Designing a minibinder against NAD kinase from Methanobacteriales

The target was NAD kinase from Methanobacteriales, the enzyme that phosphorylates NAD to make NADP. The site was a surface of loops and short stretches of strand, bordered by helices near the C terminus. All structures and binding outcomes described here came from prediction, and none was measured.

Target sequence: MMRIGIIARFDVAEAVEIAERVASFLLNRGVEITVDLKLTEELPQLREYGEDIRNMDADMILTIGGDGTILRTRSLIEDKEIPILGINMGTVGFLTEVDPENVFSALEAVLRGEYAVEKRTLLSVYHNDELPSALNEVVLMTRRPAKMLHIEISVDDEVVEELRADGIIIATPSGSTAYSMSAGGPIVDPRVEAFLIVPICPFKLSARPLVVSNKSVIRVKLLRKGKKAIAVIDGQYEEEINHMDEVIFRKSERKAHFVRLSKDFYRKVREKLIEGGIDSIKG

Starting binder sequence: MTREELIREDEELIERLRDLIDFARDFIRKNPGISESLRRQYIRLIEITREQIEETEERIRRLR

Predicted complex (target, then binder):
Amino acid sequence: MMRIGIIARFDVAEAVEIAERVASFLLNRGVEITVDLKLTEELPQLREYGEDIRNMDADMILTIGGDGTILRTRSLIEDKEIPILGINMGTVGFLTEVDPENVFSALEAVLRGEYAVEKRTLLSVYHNDELPSALNEVVLMTRRPAKMLHIEISVDDEVVEELRADGIIIATPSGSTAYSMSAGGPIVDPRVEAFLIVPICPFKLSARPLVVSNKSVIRVKLLRKGKKAIAVIDGQYEEEINHMDEVIFRKSERKAHFVRLSKDFYRKVREKLIEGGIDSIKG
Amino acid sequence: MTREELIREDEELIERLRDLIDFARDFIRKNPGISESLRRQYIRLIEITREQIEETEERIRRLR
């Protein structure tokens, strides 16, 4: 029997209500469930199924929320390759799969085994020790808003750029529709074997965003003495980066796993561009 | 995975990669006012994607 984990935006009443209905649906079908311990604080009748997300043992995890809920879940399950099925809360995300009105038909399909597992490239990150992998991006930025970083970028041991900027984004194809897009990067299909290197507010014309093979090793070195930076991984994990420190990026040996019921990447891209306008793509 | 499944996956990958190339070309054509930086990024993306298609096509030939 399949064991399904349930995680939701427990701070949003609608998400909690959907989670309750999902839990009841699965239990009535004899499906074994586990529930985010924090969510059980809002749903005490489910407390006996409560489990910390970091320790969650499941064949599949359902998230009820947006792409941010998925990023948080993936960050907490770390190296576990548990497929995630994202149920949105009315706004279409790039990682979510199911609209709220279709939840139960989607679950019926899941229980019949009528789904695929999409594997998404993760970005491996190293600073002294291995840090959590990124699904979308790592942002290196100043701690102080008025101060620029001085950055050296190497690809496969060749220095390709030296720049001053508010920060730098190292993004996967999955992250091409997140912060990278807002900073002027291209949209990339998740199956393309590339990484994006996108400056945030670079000082001058010498700064060039780069698209590189994901077989390459990217090294980012902080050159300015006395300035600290912060590395932010998928908006979830933070690490301080000191003067002359080096952060190393490469393709991870692990993949993020997502349950897919439909394969409409370009439809989602078009819908997001229409909703948000095209202003982010103008020079 | 079976040989046939691997070939099918690679064929599907090639179709998605061709869709990306078409998207990028169409985007550049329809948006002549985009920054030179963004234009260069899409051109580089097309190059990488073409190389990936060629590698995938070669992999299919070896599997057949």

The 64-residue binder met the target with two helices. Its first helix lay against target residues Asp189, Arg191, Val192 and Tyr266. Its second covered a largely nonpolar target patch that included Pro186, Val188, Val211 and Val212.

The first variant changed leucine 45 to asparagine in the binder's second helix, and predicted affinity decreased. The leucine had rested against the target's Val188, and with asparagine the binder could not be placed reliably. A short polar amide was probably a poor partner for this nonpolar patch.

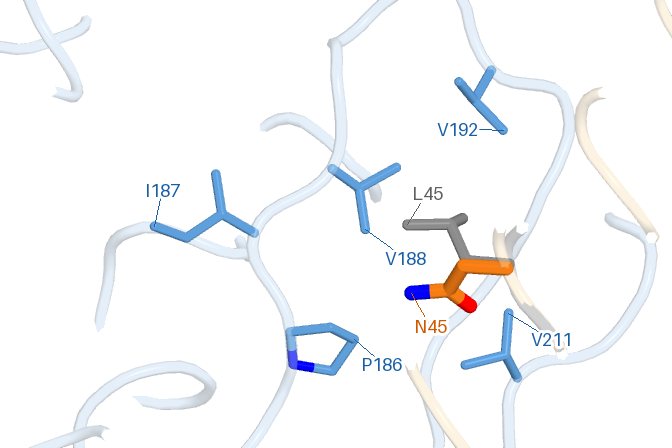
Leucine 45 (gray) to asparagine (orange), overlaid on the earlier pose, with target residues including Pro186, Val188 and Val211 in blue. Only one of the repeated predictions is pictured each time, with dashes for its possible hydrogen bonds; some don't hold up in repeat predictions, and the text doesn't count them.

Changing arginine 16 to tyrosine, in the binder's first helix, increased predicted affinity greatly. The arginine had formed a salt bridge with the target's Asp189, but it also lay against the target's Arg191, bringing positive charges together. Tyrosine packed against both and hydrogen bonded to Asp189, so it may have kept a polar link while relieving repulsion. Elsewhere, binder Leu45 gained contact with target Pro186 and Val211, while binder Leu17 and Leu20 drew away from target Val192 and binder Phe23 from target Val269. This variant became the best design so far.

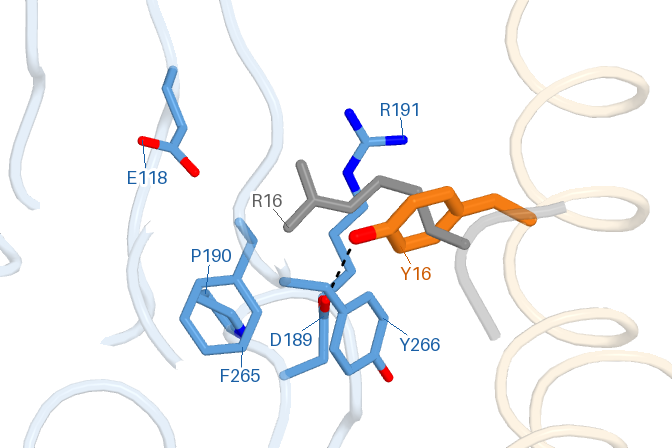
Arginine 16 to tyrosine, with target residues including Asp189, Arg191 and Tyr266.

On that background, leucine 17 to isoleucine in the binder's first helix was computed to be strongly unfavorable. Leucine had only grazed the target's Arg191 and Val192, and isoleucine grazed Arg191 alone. So small a change in contacts did not explain the result, although side chains branched at the beta carbon generally suit helices less well than leucine.

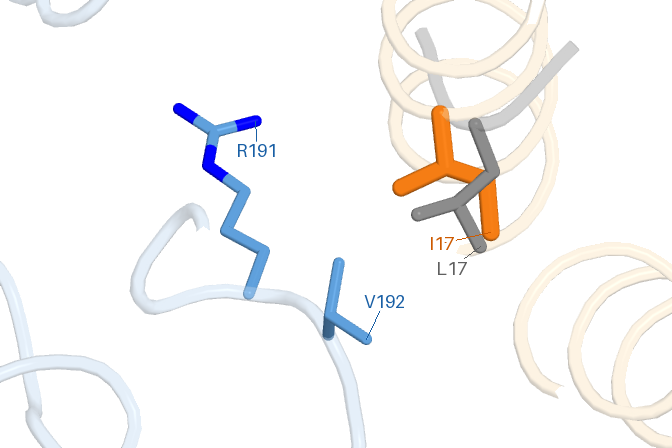
Leucine 17 to isoleucine, beside target Arg191 and Val192.

At the same binder position, leucine 17 to lysine sharply decreased predicted affinity. The light contact with target Arg191 and Val192 gave way to a complex with no dependable arrangement. A positive charge near Arg191 may have contributed, but charge could not account for the isoleucine result, which suggested that leucine's shape mattered too.

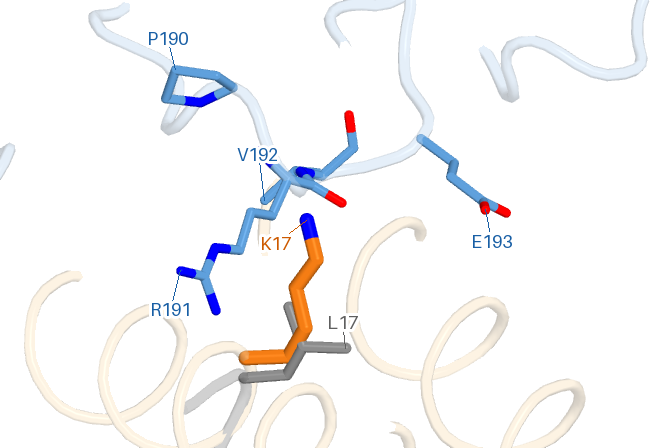
Leucine 17 to lysine, overlaid on the earlier pose, with target Pro190, Arg191, Val192 and Glu193.

Mutating serine 37 to isoleucine in the binder's second helix was predicted to be very damaging. The serine had sat just within reach of the target's Arg208 and Pro209, and the variant had no well-defined binding position. A bulky nonpolar group may have fitted poorly beside that loop, though such faint contacts offered little evidence.

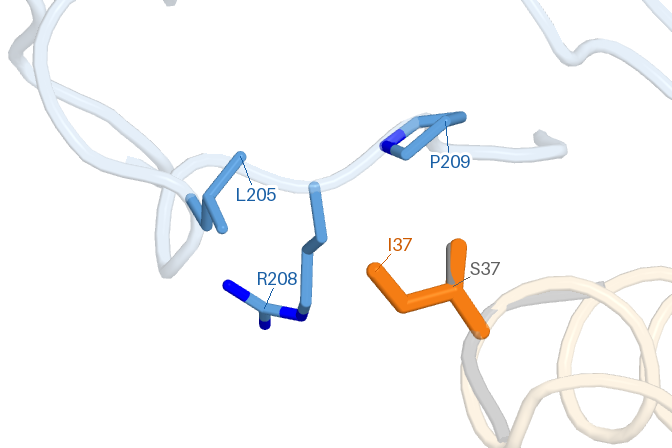
Serine 37 to isoleucine, overlaid on the earlier pose, near target Leu205, Arg208 and Pro209.

The next variant changed the binder's tyrosine 16 to glutamine, and predicted affinity decreased steeply. Tyrosine's hydrogen bond to target Asp189 and its packing against Asp189 and Arg191 disappeared. The binder took up a different pose, with glutamine against the target's Tyr266. Glutamine is also neutral and can form hydrogen bonds, so removing arginine's charge was apparently not enough, and the broad ring probably contributed.

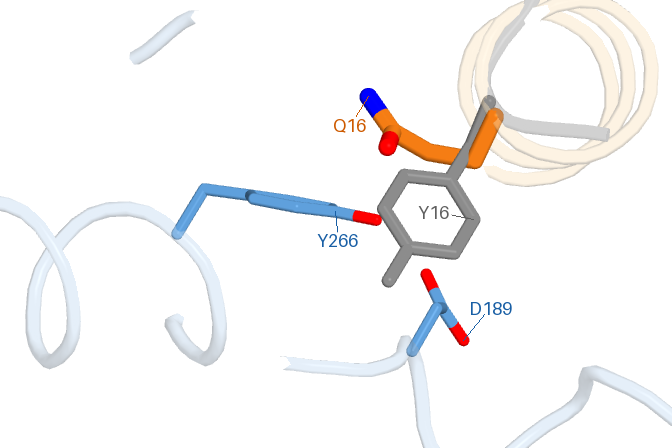
Tyrosine 16 to glutamine, with the old binder overlaid on the new pose beside target Asp189 and Tyr266.

Leucine 13 to tryptophan, in the binder's first helix, was computed to be highly unfavorable. Leucine had lain against the target's Arg191, whose side chain offers a nonpolar stem as well as a charged tip. With tryptophan, the binder's placement became uncertain, perhaps because the much larger ring could not fit the same space.

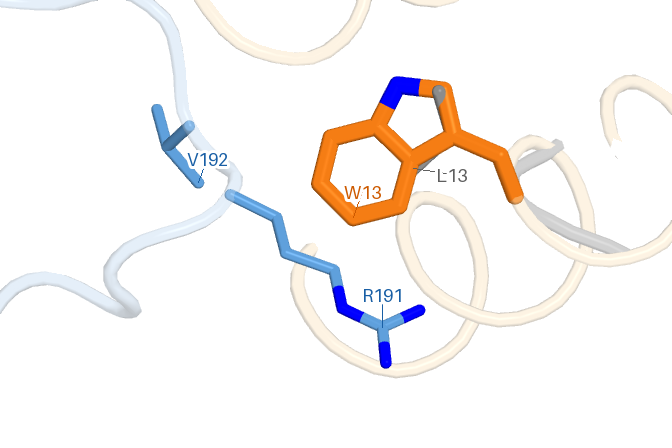
Leucine 13 to tryptophan, overlaid on the earlier pose, with target Arg191 and Val192.

In the binder's second helix, glutamine 41 to leucine was predicted to be severely damaging. Glutamine had rested against the target's Pro186, Pro209 and Val211. The variant settled in another pose, where leucine met target Val155, Val160 and Val212. The extra hydrophobic surface may have favored a competing arrangement, so nonpolar neighbors did not guarantee that a nonpolar replacement would help.

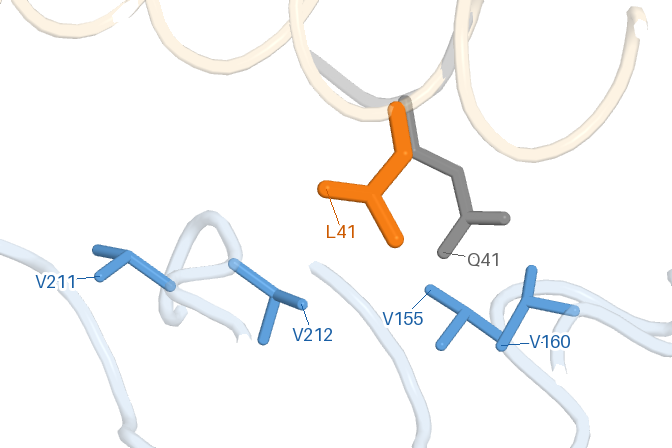
Glutamine 41 to leucine, with the old binder overlaid on the new pose beside target Val155, Val160, Val211 and Val212.

One turn along the same binder helix, leucine 45 to lysine brought a large decrease in predicted affinity. In the best design so far, this leucine nestled among the target's Pro186, Val188 and Val211, and the lysine variant yielded no convincing complex. Burying a charge without a partner is costly. Together with the asparagine result, this pointed to a need for a hydrophobic side chain here.

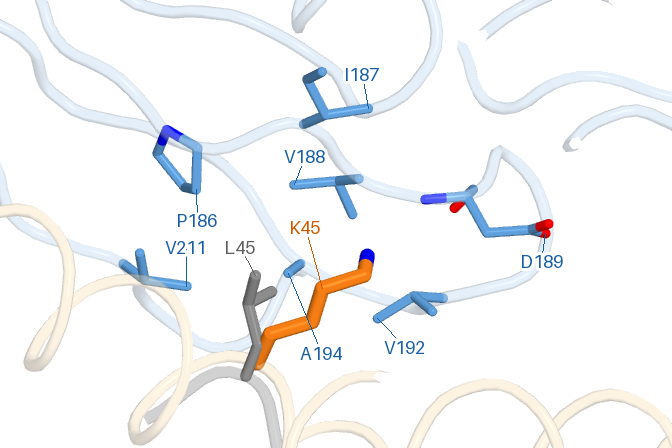
Leucine 45 to lysine, overlaid on the earlier pose, with target residues including Pro186, Val188 and Val211.

Changing phenylalanine 23 to leucine in the binder's first helix was computed to be very unfavorable. The phenylalanine ring had lain against the target's Tyr266, and without it the binder's position was unresolved. Leucine is hydrophobic too, but it probably lacked the reach and flat surface to replace this aromatic contact.

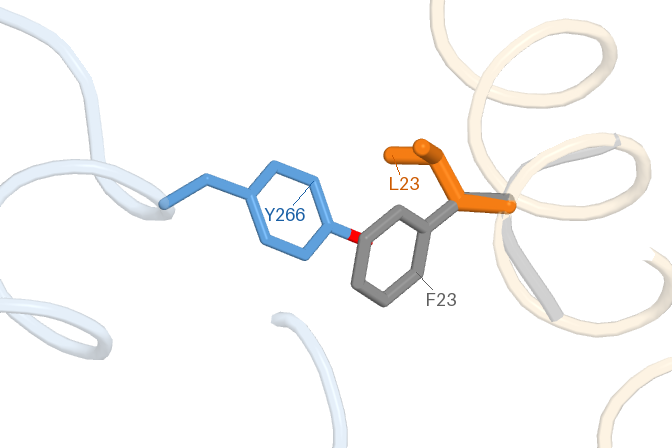
Phenylalanine 23 to leucine, overlaid on the earlier pose, beside target Tyr266.

With the binder mutation leucine 17 to glutamine, predicted affinity decreased greatly. Leucine had brushed target Arg191 and Val192, whereas the glutamine variant could not be reliably positioned. Branched, charged and neutral polar replacements had now all fared badly. The sparse contacts did not explain this sensitivity, and leucine may have helped to support the binder's own fold.

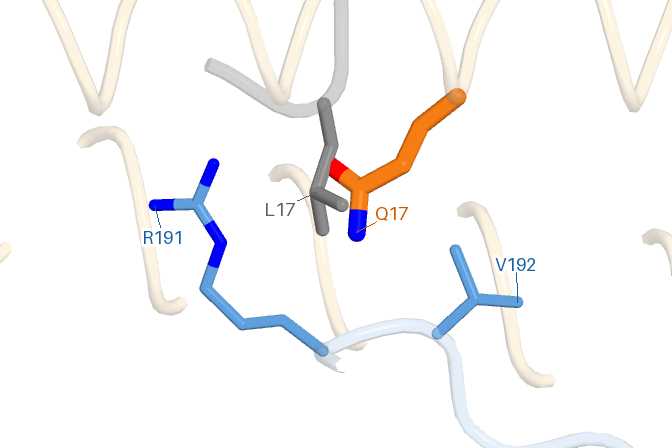
Leucine 17 to glutamine, with target Arg191 and Val192.

Another variant changed the binder's glutamine 41 to glutamate and was computed to be strongly unfavorable. The contacts with target Pro186, Pro209 and Val211 were lost as the binder shifted pose. Glutamate instead touched target Val155 and Val212 and hydrogen bonded to Ser216 and the backbone of Ser213, while lying near the negative charge of Asp156. Since glutamate and glutamine have nearly the same shape, the charge was probably unwelcome in the original nonpolar surroundings.

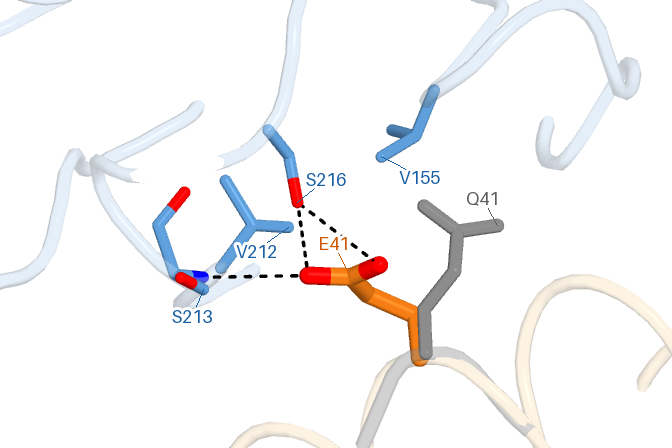
Glutamine 41 to glutamate, with the old binder overlaid on the new pose beside target Val155, Val212, Ser213 and Ser216.

At the neighboring binder position, tyrosine 42 to leucine was predicted to be highly damaging. Tyrosine had both packed against the target's Pro186 and hydrogen bonded to the backbone of its Ile187, and no trustworthy pose emerged with leucine. The mutation removed the ring and the hydroxyl together, so either loss could have been responsible.

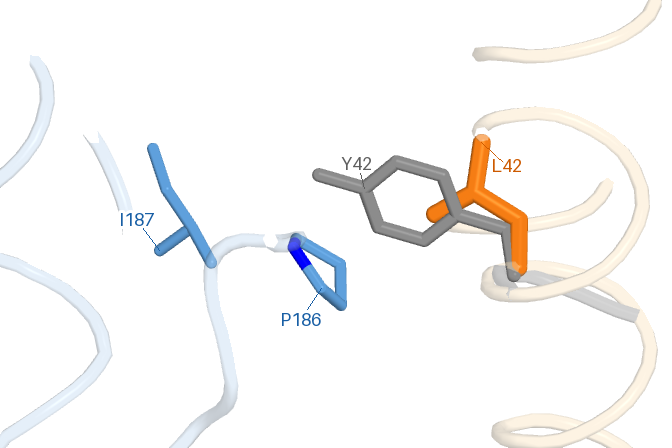
Tyrosine 42 to leucine, overlaid on the earlier pose, with target Pro186 and Ile187.

Mutating the binder's glutamine 41 to serine increased predicted affinity. Serine kept the contact with target Pro186 and gave up those with Pro209 and Val211, while binder Phe27 gained contact with target Ile278. A small, uncharged polar residue may have let the helix sit more comfortably without encouraging the rearrangements seen with leucine and glutamate. The variant, carrying Tyr16 and Ser41, became the best design so far.

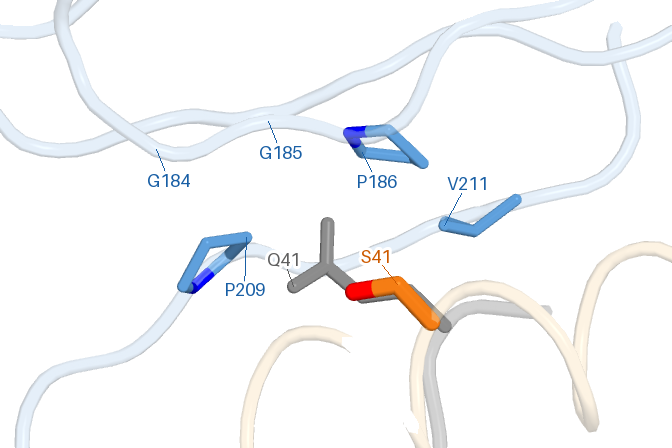
Glutamine 41 to serine, with target Gly184, Gly185, Pro186, Pro209 and Val211.

Arginine 40 to tyrosine, in the binder's second helix, was predicted to be tolerated, with essentially no change in affinity. Arginine had been close to the like charge of target Arg208. Tyrosine packed against that residue instead, but binder Leu45 lost contact with target Pro186. These changes may have cancelled out, or the repulsion may have been weak to begin with. Arg40 was retained.

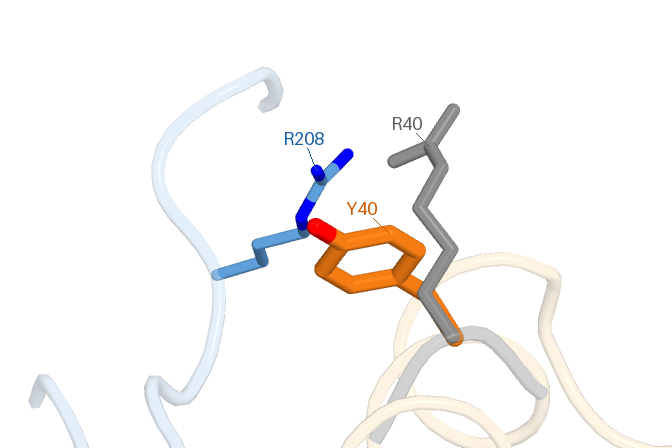
Arginine 40 to tyrosine, beside target Arg208.

In the binder's first helix, leucine 20 to tyrosine was computed to be strongly favorable. Leucine had touched the target's Asp189 and Tyr266. Tyrosine kept both contacts, reached target Val188 and Val192, and hydrogen bonded to the backbone of Ile187. Its ring probably filled space that leucine had left open, while its hydroxyl found a polar partner.

Nearby, binder Leu17 now packed against target Arg191 and Val192, and binder Phe23 against target Ile187. Binder Tyr16 lost its hydrogen bond and packing with target Asp189, and binder Ile48 moved off target Val211. Tyr20 joined Tyr16 and Ser41 in the best design so far.

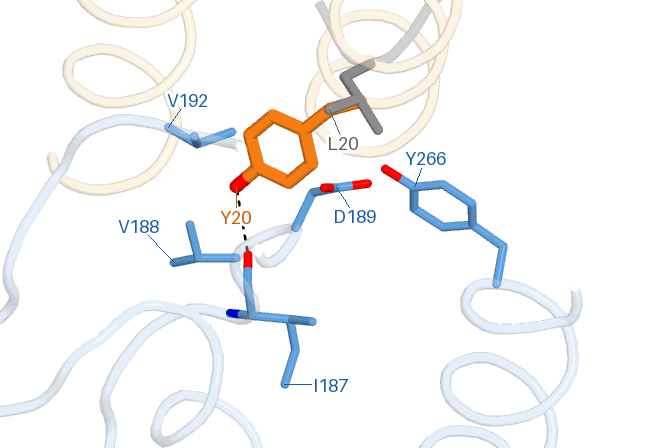
Leucine 20 to tyrosine, with target Ile187, Val188, Asp189, Val192 and Tyr266.

Changing the binder's tyrosine 16 to arginine, the starting residue, left predicted affinity about the same. Tyrosine had by now been packing against target Arg191 alone. Arginine packed against target Asp189 and Arg191 and formed salt bridges with Glu118 and Asp189, which may have offset the renewed repulsion from Arg191. Tyrosine's earlier advantage thus appeared to depend on the rest of the interface. Tyr16 was kept.

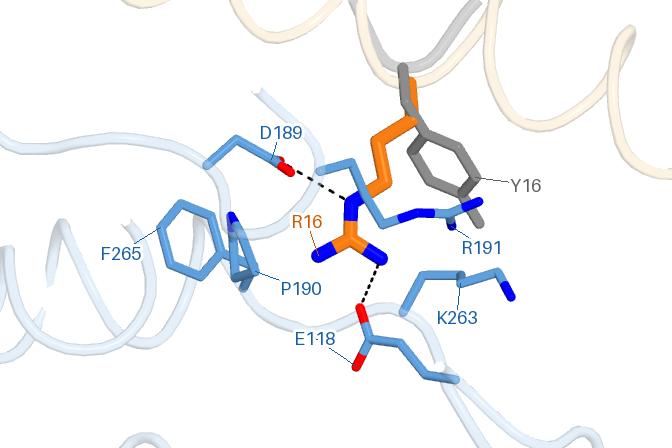
Tyrosine 16 to arginine, with target residues including Glu118, Asp189 and Arg191.

The best design overall combined arginine 16 to tyrosine, leucine 20 to tyrosine and glutamine 41 to serine. Its predicted affinity was far higher than that of the starting binder, and its interface was modelled with confidence.

Final binder sequence: MTREELIREDEELIEYLRDYIDFARDFIRKNPGISESLRRSYIRLIEITREQIEETEERIRRLR

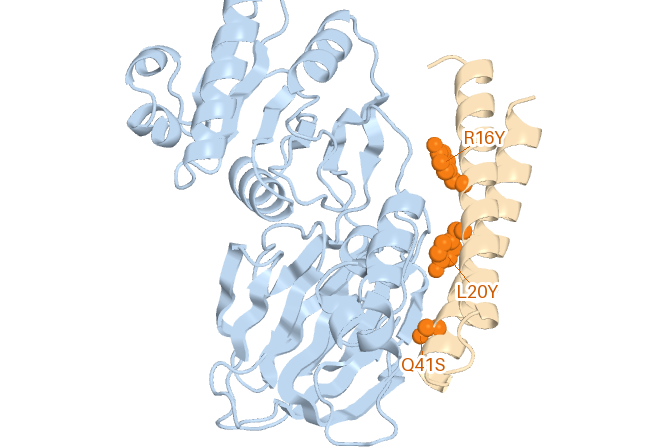
The whole final complex, with the target in pale blue, the binder in pale orange and the side chains that differ from the start as orange spheres.

Against this target, the predictions favored a hydrophobic and aromatic center tied to the target's backbone. Binder Tyr20 and Tyr42 each combined ring packing with a hydrogen bond to the backbone of target Ile187. Binder position 45 called for a hydrophobic side chain against target Pro186, Val188 and Val211, and position 23 for an aromatic ring against target Tyr266. Around this center, the predictions preferred leucines at binder positions 13 and 17 and small, polar serines at 37 and 41. Position 16 accepted tyrosine or arginine once Tyr20 and Ser41 were present. Binder Ile48, Gln52 and Glu55 supplied further packing, backbone hydrogen bonds and a salt bridge, respectively, but were never varied.

In the binder, the predictions disfavored polar or charged residues at 45, leucine in place of the rings at 23 and 42, added bulk at 13 and 37, glutamine at 16, leucine or glutamate at 41, and every replacement tried at 17.